Designing a minibinder against 6-carboxy-5,6,7,8-tetrahydropterin synthase

The target is this enzyme from Croceimicrobium: MKTLARSGHLSISRIFTFEMAHVLSNHHGLCKNLHGHSYKLHISLSGKVIDDPDAANDGMILDFGELKEIVNQHILSKFDHALVVYQKAANAQDLLNLPFERIEVLNFQPTCENLVLHFVHLLELNLPKRIKLHKLRLYETANSYSEWQA

The starting binder has 79 residues: MKKMTPEEAKKIAEKFEKIFGLEYVKSPDDIEEYLKLAKKLYSDIDPDDVVSIFQFKKPGQPPIVGIFLKNGKILLIIV

Here is the predicted structure of the unmutated complex.
Amino acid sequence: MKTLARSGHLSISRIFTFEMAHVLSNHHGLCKNLHGHSYKLHISLSGKVIDDPDAANDGMILDFGELKEIVNQHILSKFDHALVVYQKAANAQDLLNLPFERIEVLNFQPTCENLVLHFVHLLELNLPKRIKLHKLRLYETANSYSEWQA
Amino acid sequence: MKKMTPEEAKKIAEKFEKIFGLEYVKSPDDIEEYLKLAKKLYSDIDPDDVVSIFQFKKPGQPPIVGIFLKNGKILLIIV
């Protein structure tokens, strides 16, 4: 038997965790409140199941280890335990002058919604072209998340 | 080459409290745990290079730990 094809959608998913801090400023003030969160990132991918008996990834949409490497390289290495600074925040320059080892500068407010959209962009640029990003969910707390779906 | 002193680290930590709206807390109880986490995130950390470790708290937020190094850098650990 050469195929297990069925109707419907097949995806694979992997979950990543990271810690991140950011400063939210008010519209008119220097409300400089540092907020740290434990994030949980759910990534769902779709694509053709590889059918090549000689390939190390035979029977997979994508090797979960390869997904881990892509996420580490393009997301976690920059954001895990980082101070995230919105470049247009009133205090941005003062924050950038602090000698933290990991500072990530963003041209958008680092809200849960915007982070999801940013991570979608990063993954679409860096996933293999045969792979489609199906869904991305980012938990900001245990009970609160934002979700993008293709 | 000028090294960071404990007095300079304390001045910076007091600025963090003011700038970030965080409650400064003296050295955390779990120094060894935070150094272990720092080694996983930032390779080649020598404990002898640590000048000070300060914890910053705000109600309803996870604690944030700053590890202040002799070379003037601060390693951020979010708990």

The site combines a hydrophobic patch (target Leu34, Leu83, Leu95, Leu98 and Phe100) with polar residues such as Glu19, His81, Glu101 and Arg102. The binder's first helix rests on the patch, and its fourth strand runs along target residues 99 to 101. Every structure and outcome here is computed, not measured in an assay.

Each round mutates the parent sequence, the best binder so far, and only an improvement replaces it. Mutated residues are always the binder's, and the partners they touch are the target's.

1. Does the binder weaken with glutamate in place of Tyr42, serine in place of Pro62 and phenylalanine in place of Lys73? Tyr42 touches target Glu101 and Arg102, Pro62 meets Gly36, and Lys73 grazes Pro99 and Glu101. Yes, predicted binding is weaker. No reliable complex emerges, so the cause is unclear.

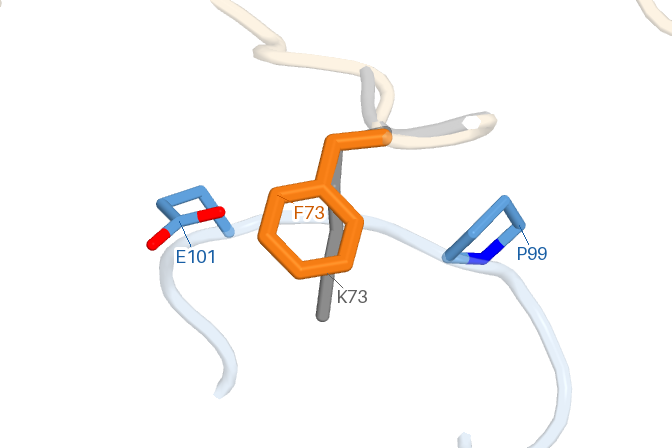
Phenylalanine (orange) in place of Lys73 (gray), overlaid on the parent's pose, with target Pro99 and Glu101 (blue). Here and below, any dashes link polar atoms that lie close in one sampled model; the description keeps to bonds found in a majority of the models.

2. True or false: binding weakens with arginine in place of Ile78, a strand residue touching target Glu19, Met20, Ala21 and His81? True, it is predicted to weaken. The binder's placement becomes uncertain; a long, charged side chain may not fit here.

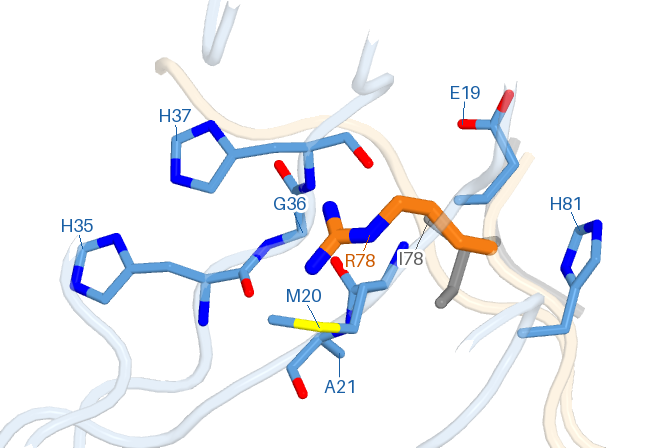
Arginine in place of Ile78, overlaid near target Glu19, Met20, Ala21 and His81.

3. Would you expect help from isoleucine in place of Lys73, on the fringe of target Pro99 and Glu101? No, it should hinder binding. There is no dependable structure to inspect, but a positive charge near Glu101 may matter even without close contact.

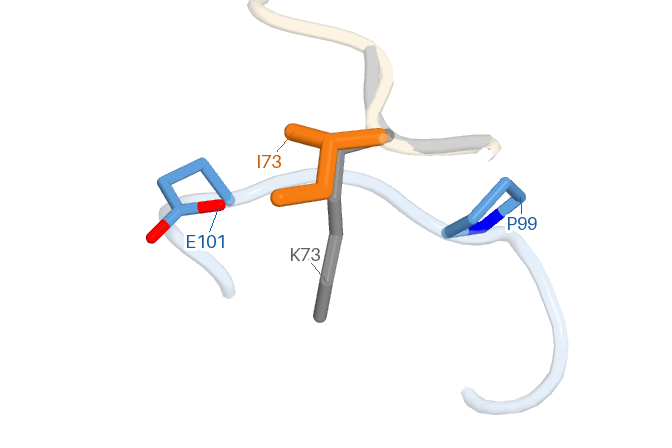
Isoleucine in place of Lys73, overlaid near target Pro99 and Glu101.

4. Is the interaction reinforced by tyrosine in place of Phe16, aspartate in place of Ile64 and leucine in place of Lys73? Phe16 touches target Leu98 and Phe100, Ile64 meets Leu34, and Lys73 lies near Glu101. No, the prediction is that it is undermined. The pose is unresolved, though burying aspartate against leucine would plausibly be costly.

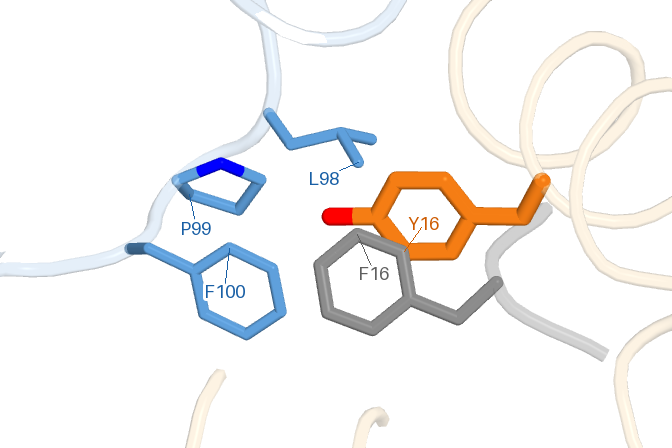
Tyrosine in place of Phe16, with target Leu98, Pro99 and Phe100.

5. Are tyrosine in place of Ile64 and alanine in place of Leu76 deleterious? Both sit on strands, Ile64 against target Leu34 and Leu76 against Leu83 and Phe100. Yes, they are predicted to be deleterious. No clear binding mode appears; tyrosine may crowd the interface, or alanine may leave a hollow.

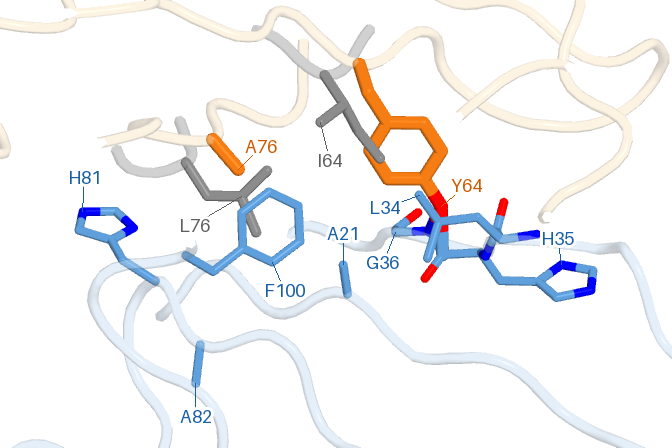
Tyrosine in place of Ile64 and alanine in place of Leu76, with target Leu34 and Phe100.

6. Would you keep isoleucine in place of Gly72 and valine in place of Lys73, where both originals brush target Pro99? Drop them; computed binding suffers. The complex is uncertain, but the charge near target Glu101 is again gone, which may contribute.

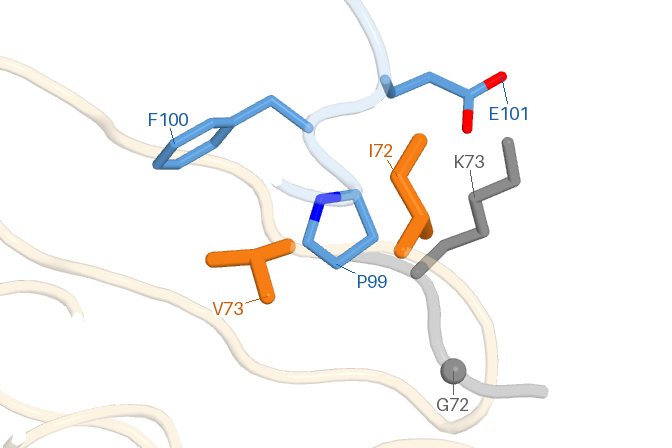
Isoleucine in place of Gly72 and valine in place of Lys73, overlaid near target Pro99 and Glu101.

7. Does the binder weaken with valine in place of Phe20, whose ring reaches from the first helix to target Val23, Leu34, Leu95, Leu98 and Phe100? No, it is predicted to be far stronger, and this becomes the parent sequence. Valine touches only Leu34, while binder Phe16 gains target Leu34 and Leu95, and binder Ile12 gains Pro99. Removing bulk probably lets the whole helix settle better.

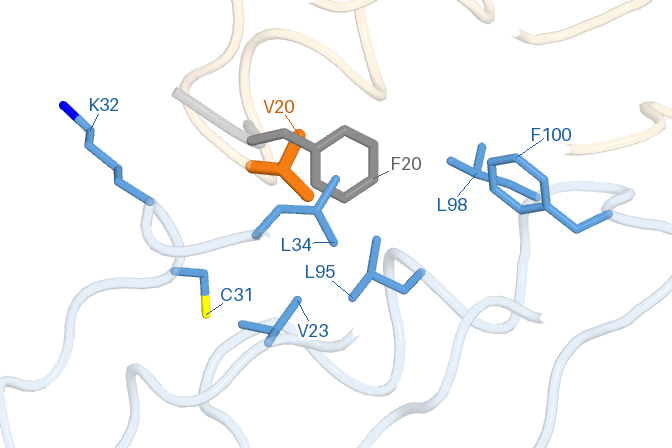
Valine in place of Phe20, with target Val23, Leu34, Leu95, Leu98 and Phe100.

8. True or false: binding weakens with leucine in place of Ile19 and lysine in place of Pro62? Helical Ile19 touches target Asn91, Asp94 and Leu95, while Pro62, in a loop, now lacks a steady partner. False, predicted binding strengthens, and both mutations carry forward. Leu19 keeps similar neighbors, and Lys62 makes a salt bridge with target Glu19 and a hydrogen bond to Ser38. These polar links may explain the gain, though neither mutation is tested alone.

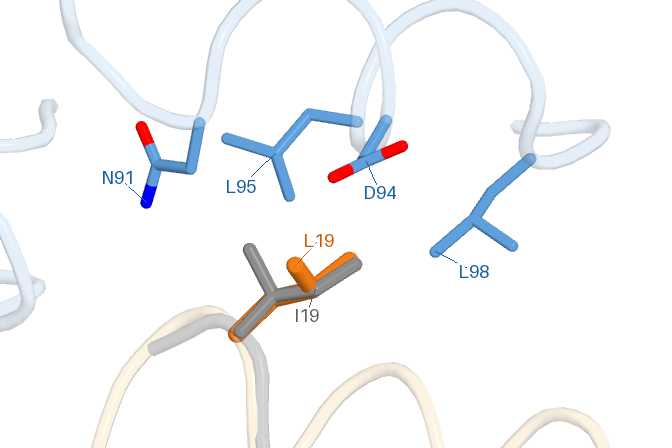
Leucine in place of Ile19, with target Asn91, Asp94 and Leu95.

9. Would you expect help from tyrosine in place of Leu19 and arginine in place of Lys58? Leu19 lies against target Asp94 and Leu95, and loop residue Lys58 hydrogen-bonds to Asn33. No, they should hinder binding greatly. Tyr19 instead meets target Lys32 and Asn33, Arg58 loses the hydrogen bond, and binder Lys62 leaves Gly36 and His37, suggesting that the binder shifts.

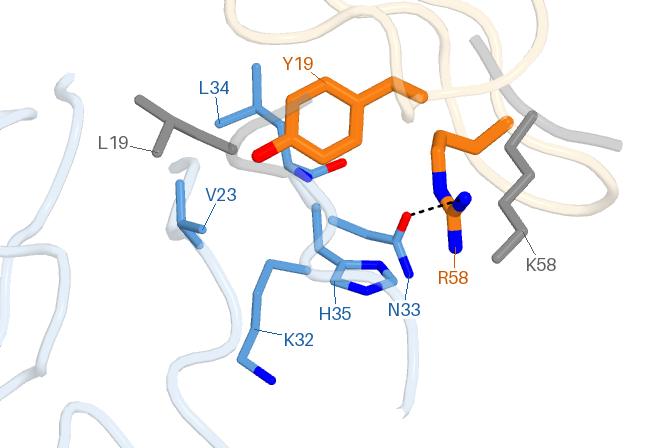
Tyrosine in place of Leu19 and arginine in place of Lys58, with the parent overlaid, near target Lys32 and Asn33.

10. Is the interaction reinforced by valine in place of Phe16 and phenylalanine in place of Leu41? Phe16 covers target Leu95, Leu98 and Phe100; Leu41, on the second helix, contacts His81 and Arg102. No, it is predicted to be undermined. Val16 retains only Leu98, while Phe41 touches Asp80 and His81. The hydrophobic patch probably misses the larger ring.

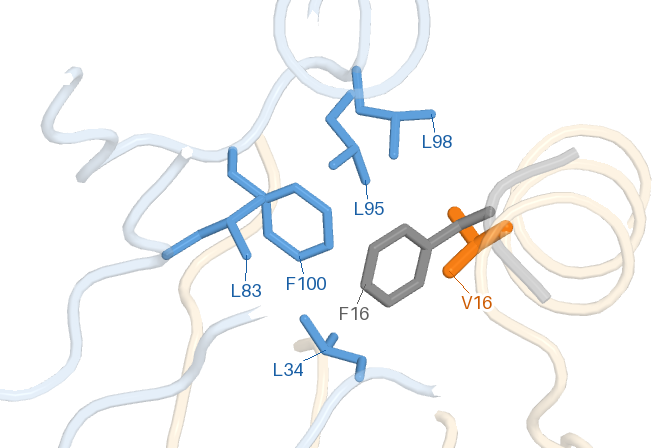
Valine in place of Phe16, with target Leu95, Leu98 and Phe100.

11. Are leucine in place of Ile74 and valine in place of Leu76 deleterious? On the fourth strand, Ile74 touches target Pro99 and Phe100, and Leu76 touches Leu83 and Phe100. Yes, predicted binding falls sharply. Leu74 preserves its contacts and backbone hydrogen bonds, but Val76 no longer reaches Leu83. Either that gap or the altered shape at 74 could be responsible.

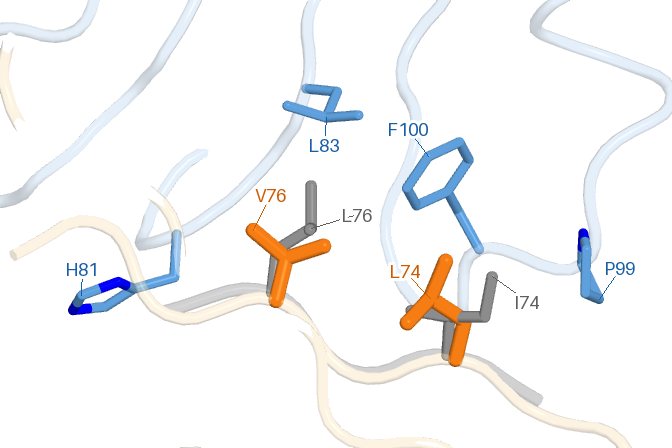
Leucine in place of Ile74 and valine in place of Leu76, with target Leu83, Pro99 and Phe100.

12. Would you keep histidine in place of Leu22, tryptophan in place of Ile64 and valine in place of Ile74? Loop residue Leu22 and Ile64 touch target Leu34, and Ile74 meets Pro99 and Phe100. Drop them; modelled binding suffers. Those contacts survive and Trp64 adds Ala21 and Leu83, but binder Leu76 loses Leu83, perhaps displaced by the big ring.

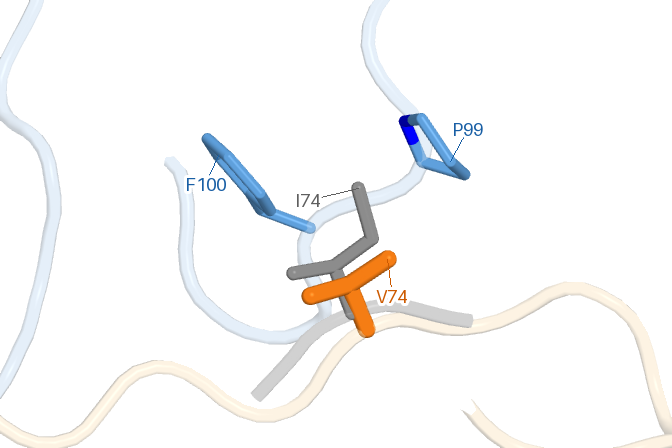
Valine in place of Ile74, with target Pro99 and Phe100.

13. Does the binder weaken with histidine in place of Ile12, a first-helix residue that skims target Leu98? Yes, it is predicted to be weaker. Histidine actually makes fuller contact, with Leu98 and Pro99, so contacts don't explain the loss. Its polar ring may suit this greasy surface poorly.

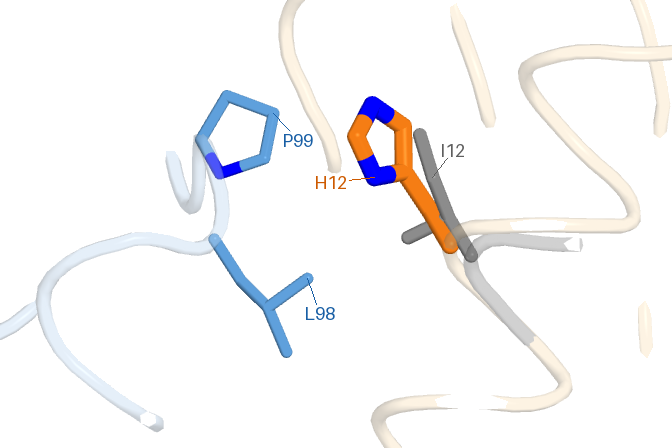
Histidine in place of Ile12, with target Leu98 and Pro99.

14. True or false: binding weakens with tyrosine in place of both Leu19 and Gly72, plus lysine in place of Ile74? Leu19 touches target Asp94 and Leu95, Gly72 grazes Pro99, and Ile74 covers Pro99 and Phe100. True, predicted binding is far weaker. No trustworthy pose remains; bulk at 19 and charge at 74 are both suspects.

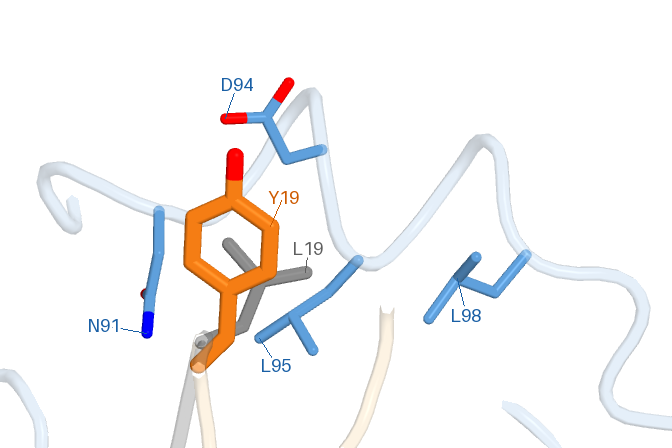
Tyrosine in place of Leu19, overlaid near target Asn91, Asp94 and Leu95.

15. Would you expect help from tryptophan in place of Tyr42, arginine in place of Lys73 and valine in place of Ile78? Loop residue Tyr42 touches target Glu101 and Arg102, Lys73 skirts Glu101, and Ile78 meets residues 19 to 21 and His81. Yes, they should help, and all three join the parent sequence. Trp42 hydrogen-bonds to Glu101, Arg73 forms a salt bridge with it, and Val78 pairs backbones with His81 while reaching Ala82 and Leu83. Better polar pairing and a closer-fitting strand may both contribute.

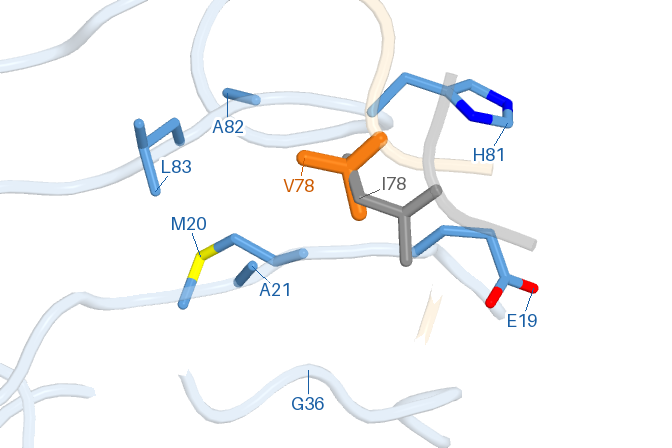
Valine in place of Ile78, with target Met20, Ala21, His81, Ala82 and Leu83.

16. Is the interaction reinforced by histidine in place of Ile12 and asparagine in place of Gly21? Ile12 now touches target Phe100, while Gly21, in a loop, has no consistent partner. No, it is predicted to be badly undermined. The binder cannot be placed reliably; losing a flexible glycine may compound histidine's earlier penalty.

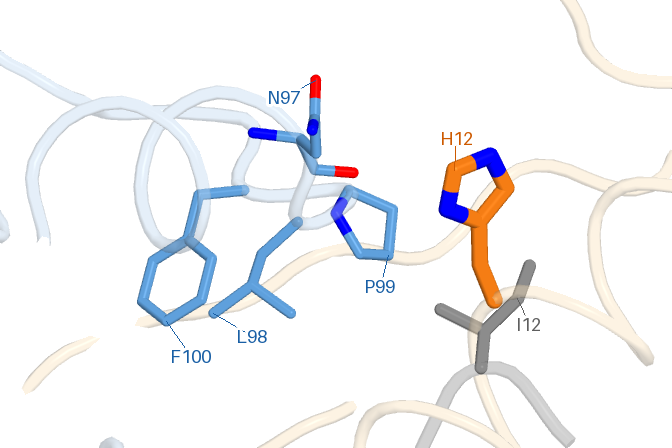
Histidine in place of Ile12, with target Leu98, Pro99 and Phe100.

17. Are valine in place of Leu41, alanine in place of Ile64 and methionine in place of Leu76 deleterious? Leu41 touches target His81 and Arg102, Ile64 now meets Leu83, and Leu76 contacts Leu83, Phe100 and Ile103. Yes, computed binding declines. Val41 loses Arg102, Ala64 loses Leu83, and Met76 gives up Ile103 and a backbone bond to Glu101. New binder contacts with target Leu34 apparently cannot compensate.

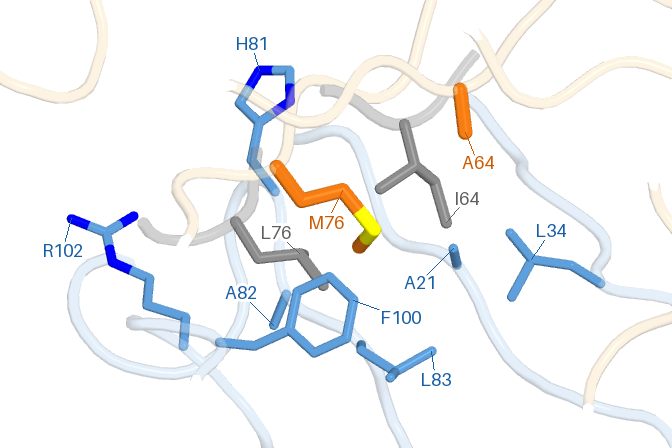
Methionine in place of Leu76 and alanine in place of Ile64, with target Leu34, Leu83 and Phe100.

18. Would you keep histidine in place of Ile12 and valine in place of Leu41? Ile12 rests against target Phe100, and Leu41 against His81 and Arg102. Drop them; predicted binding suffers. His12 trades Phe100 for Leu98, Val41 keeps only His81, and binder Trp42 loses its hydrogen bond to Glu101, probably loosening the hold on this target loop.

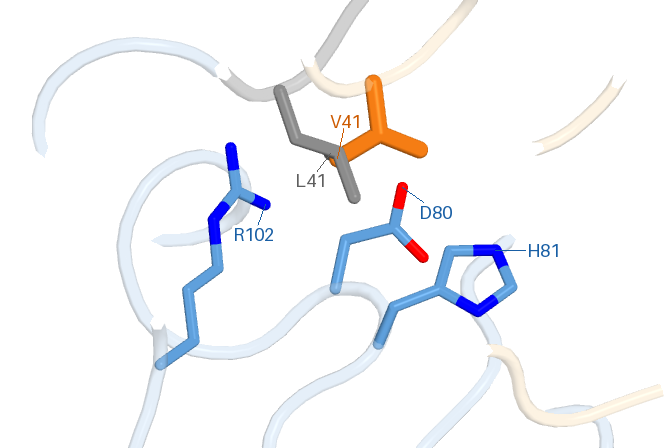
Valine in place of Leu41, with target Asp80, His81 and Arg102.

The best design comes from round 15, carries Leu19, Val20, Trp42, Lys62, Arg73 and Val78, and is predicted to bind far better than the start: MKKMTPEEAKKIAEKFEKLVGLEYVKSPDDIEEYLKLAKKLWSDIDPDDVVSIFQFKKPGQKPIVGIFLKNGRILLIVV

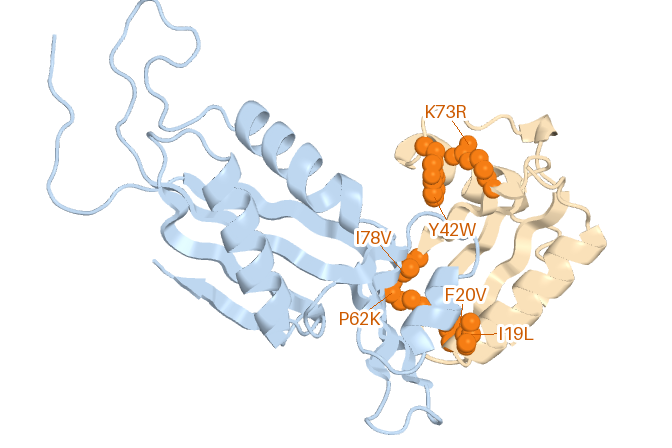
The final complex, with the target pale blue, the binder pale orange and mutated side chains as orange spheres.

For this target, the predictions favor a closely fitted hydrophobic center. Binder Ile12, Phe16 and Leu19 on the first helix, with Ile64, Ile74 and Leu76 on the strands, cover target Leu83, Leu95, Leu98 and Phe100, while binder Leu41 spans His81 and Arg102. Binder positions 74, 76 and 78 add backbone hydrogen bonds. Bigger is not always better: valine at 20 gives the one large predicted gain, and valine also fits at 78.

Around that center, the predictions favor partners for the target's acidic residues: binder Lys62 for Glu19, and binder Arg73 and Trp42 for Glu101, although each arrives alongside other mutations.

They disfavor a hydrophobic residue at binder position 73, histidine at 12 and arginine at 78. On the less certain evidence of combined mutations, they also disfavor tyrosine at 19, charge at 64 or 74, large rings at 64, and smaller side chains at 16, 41 or 76.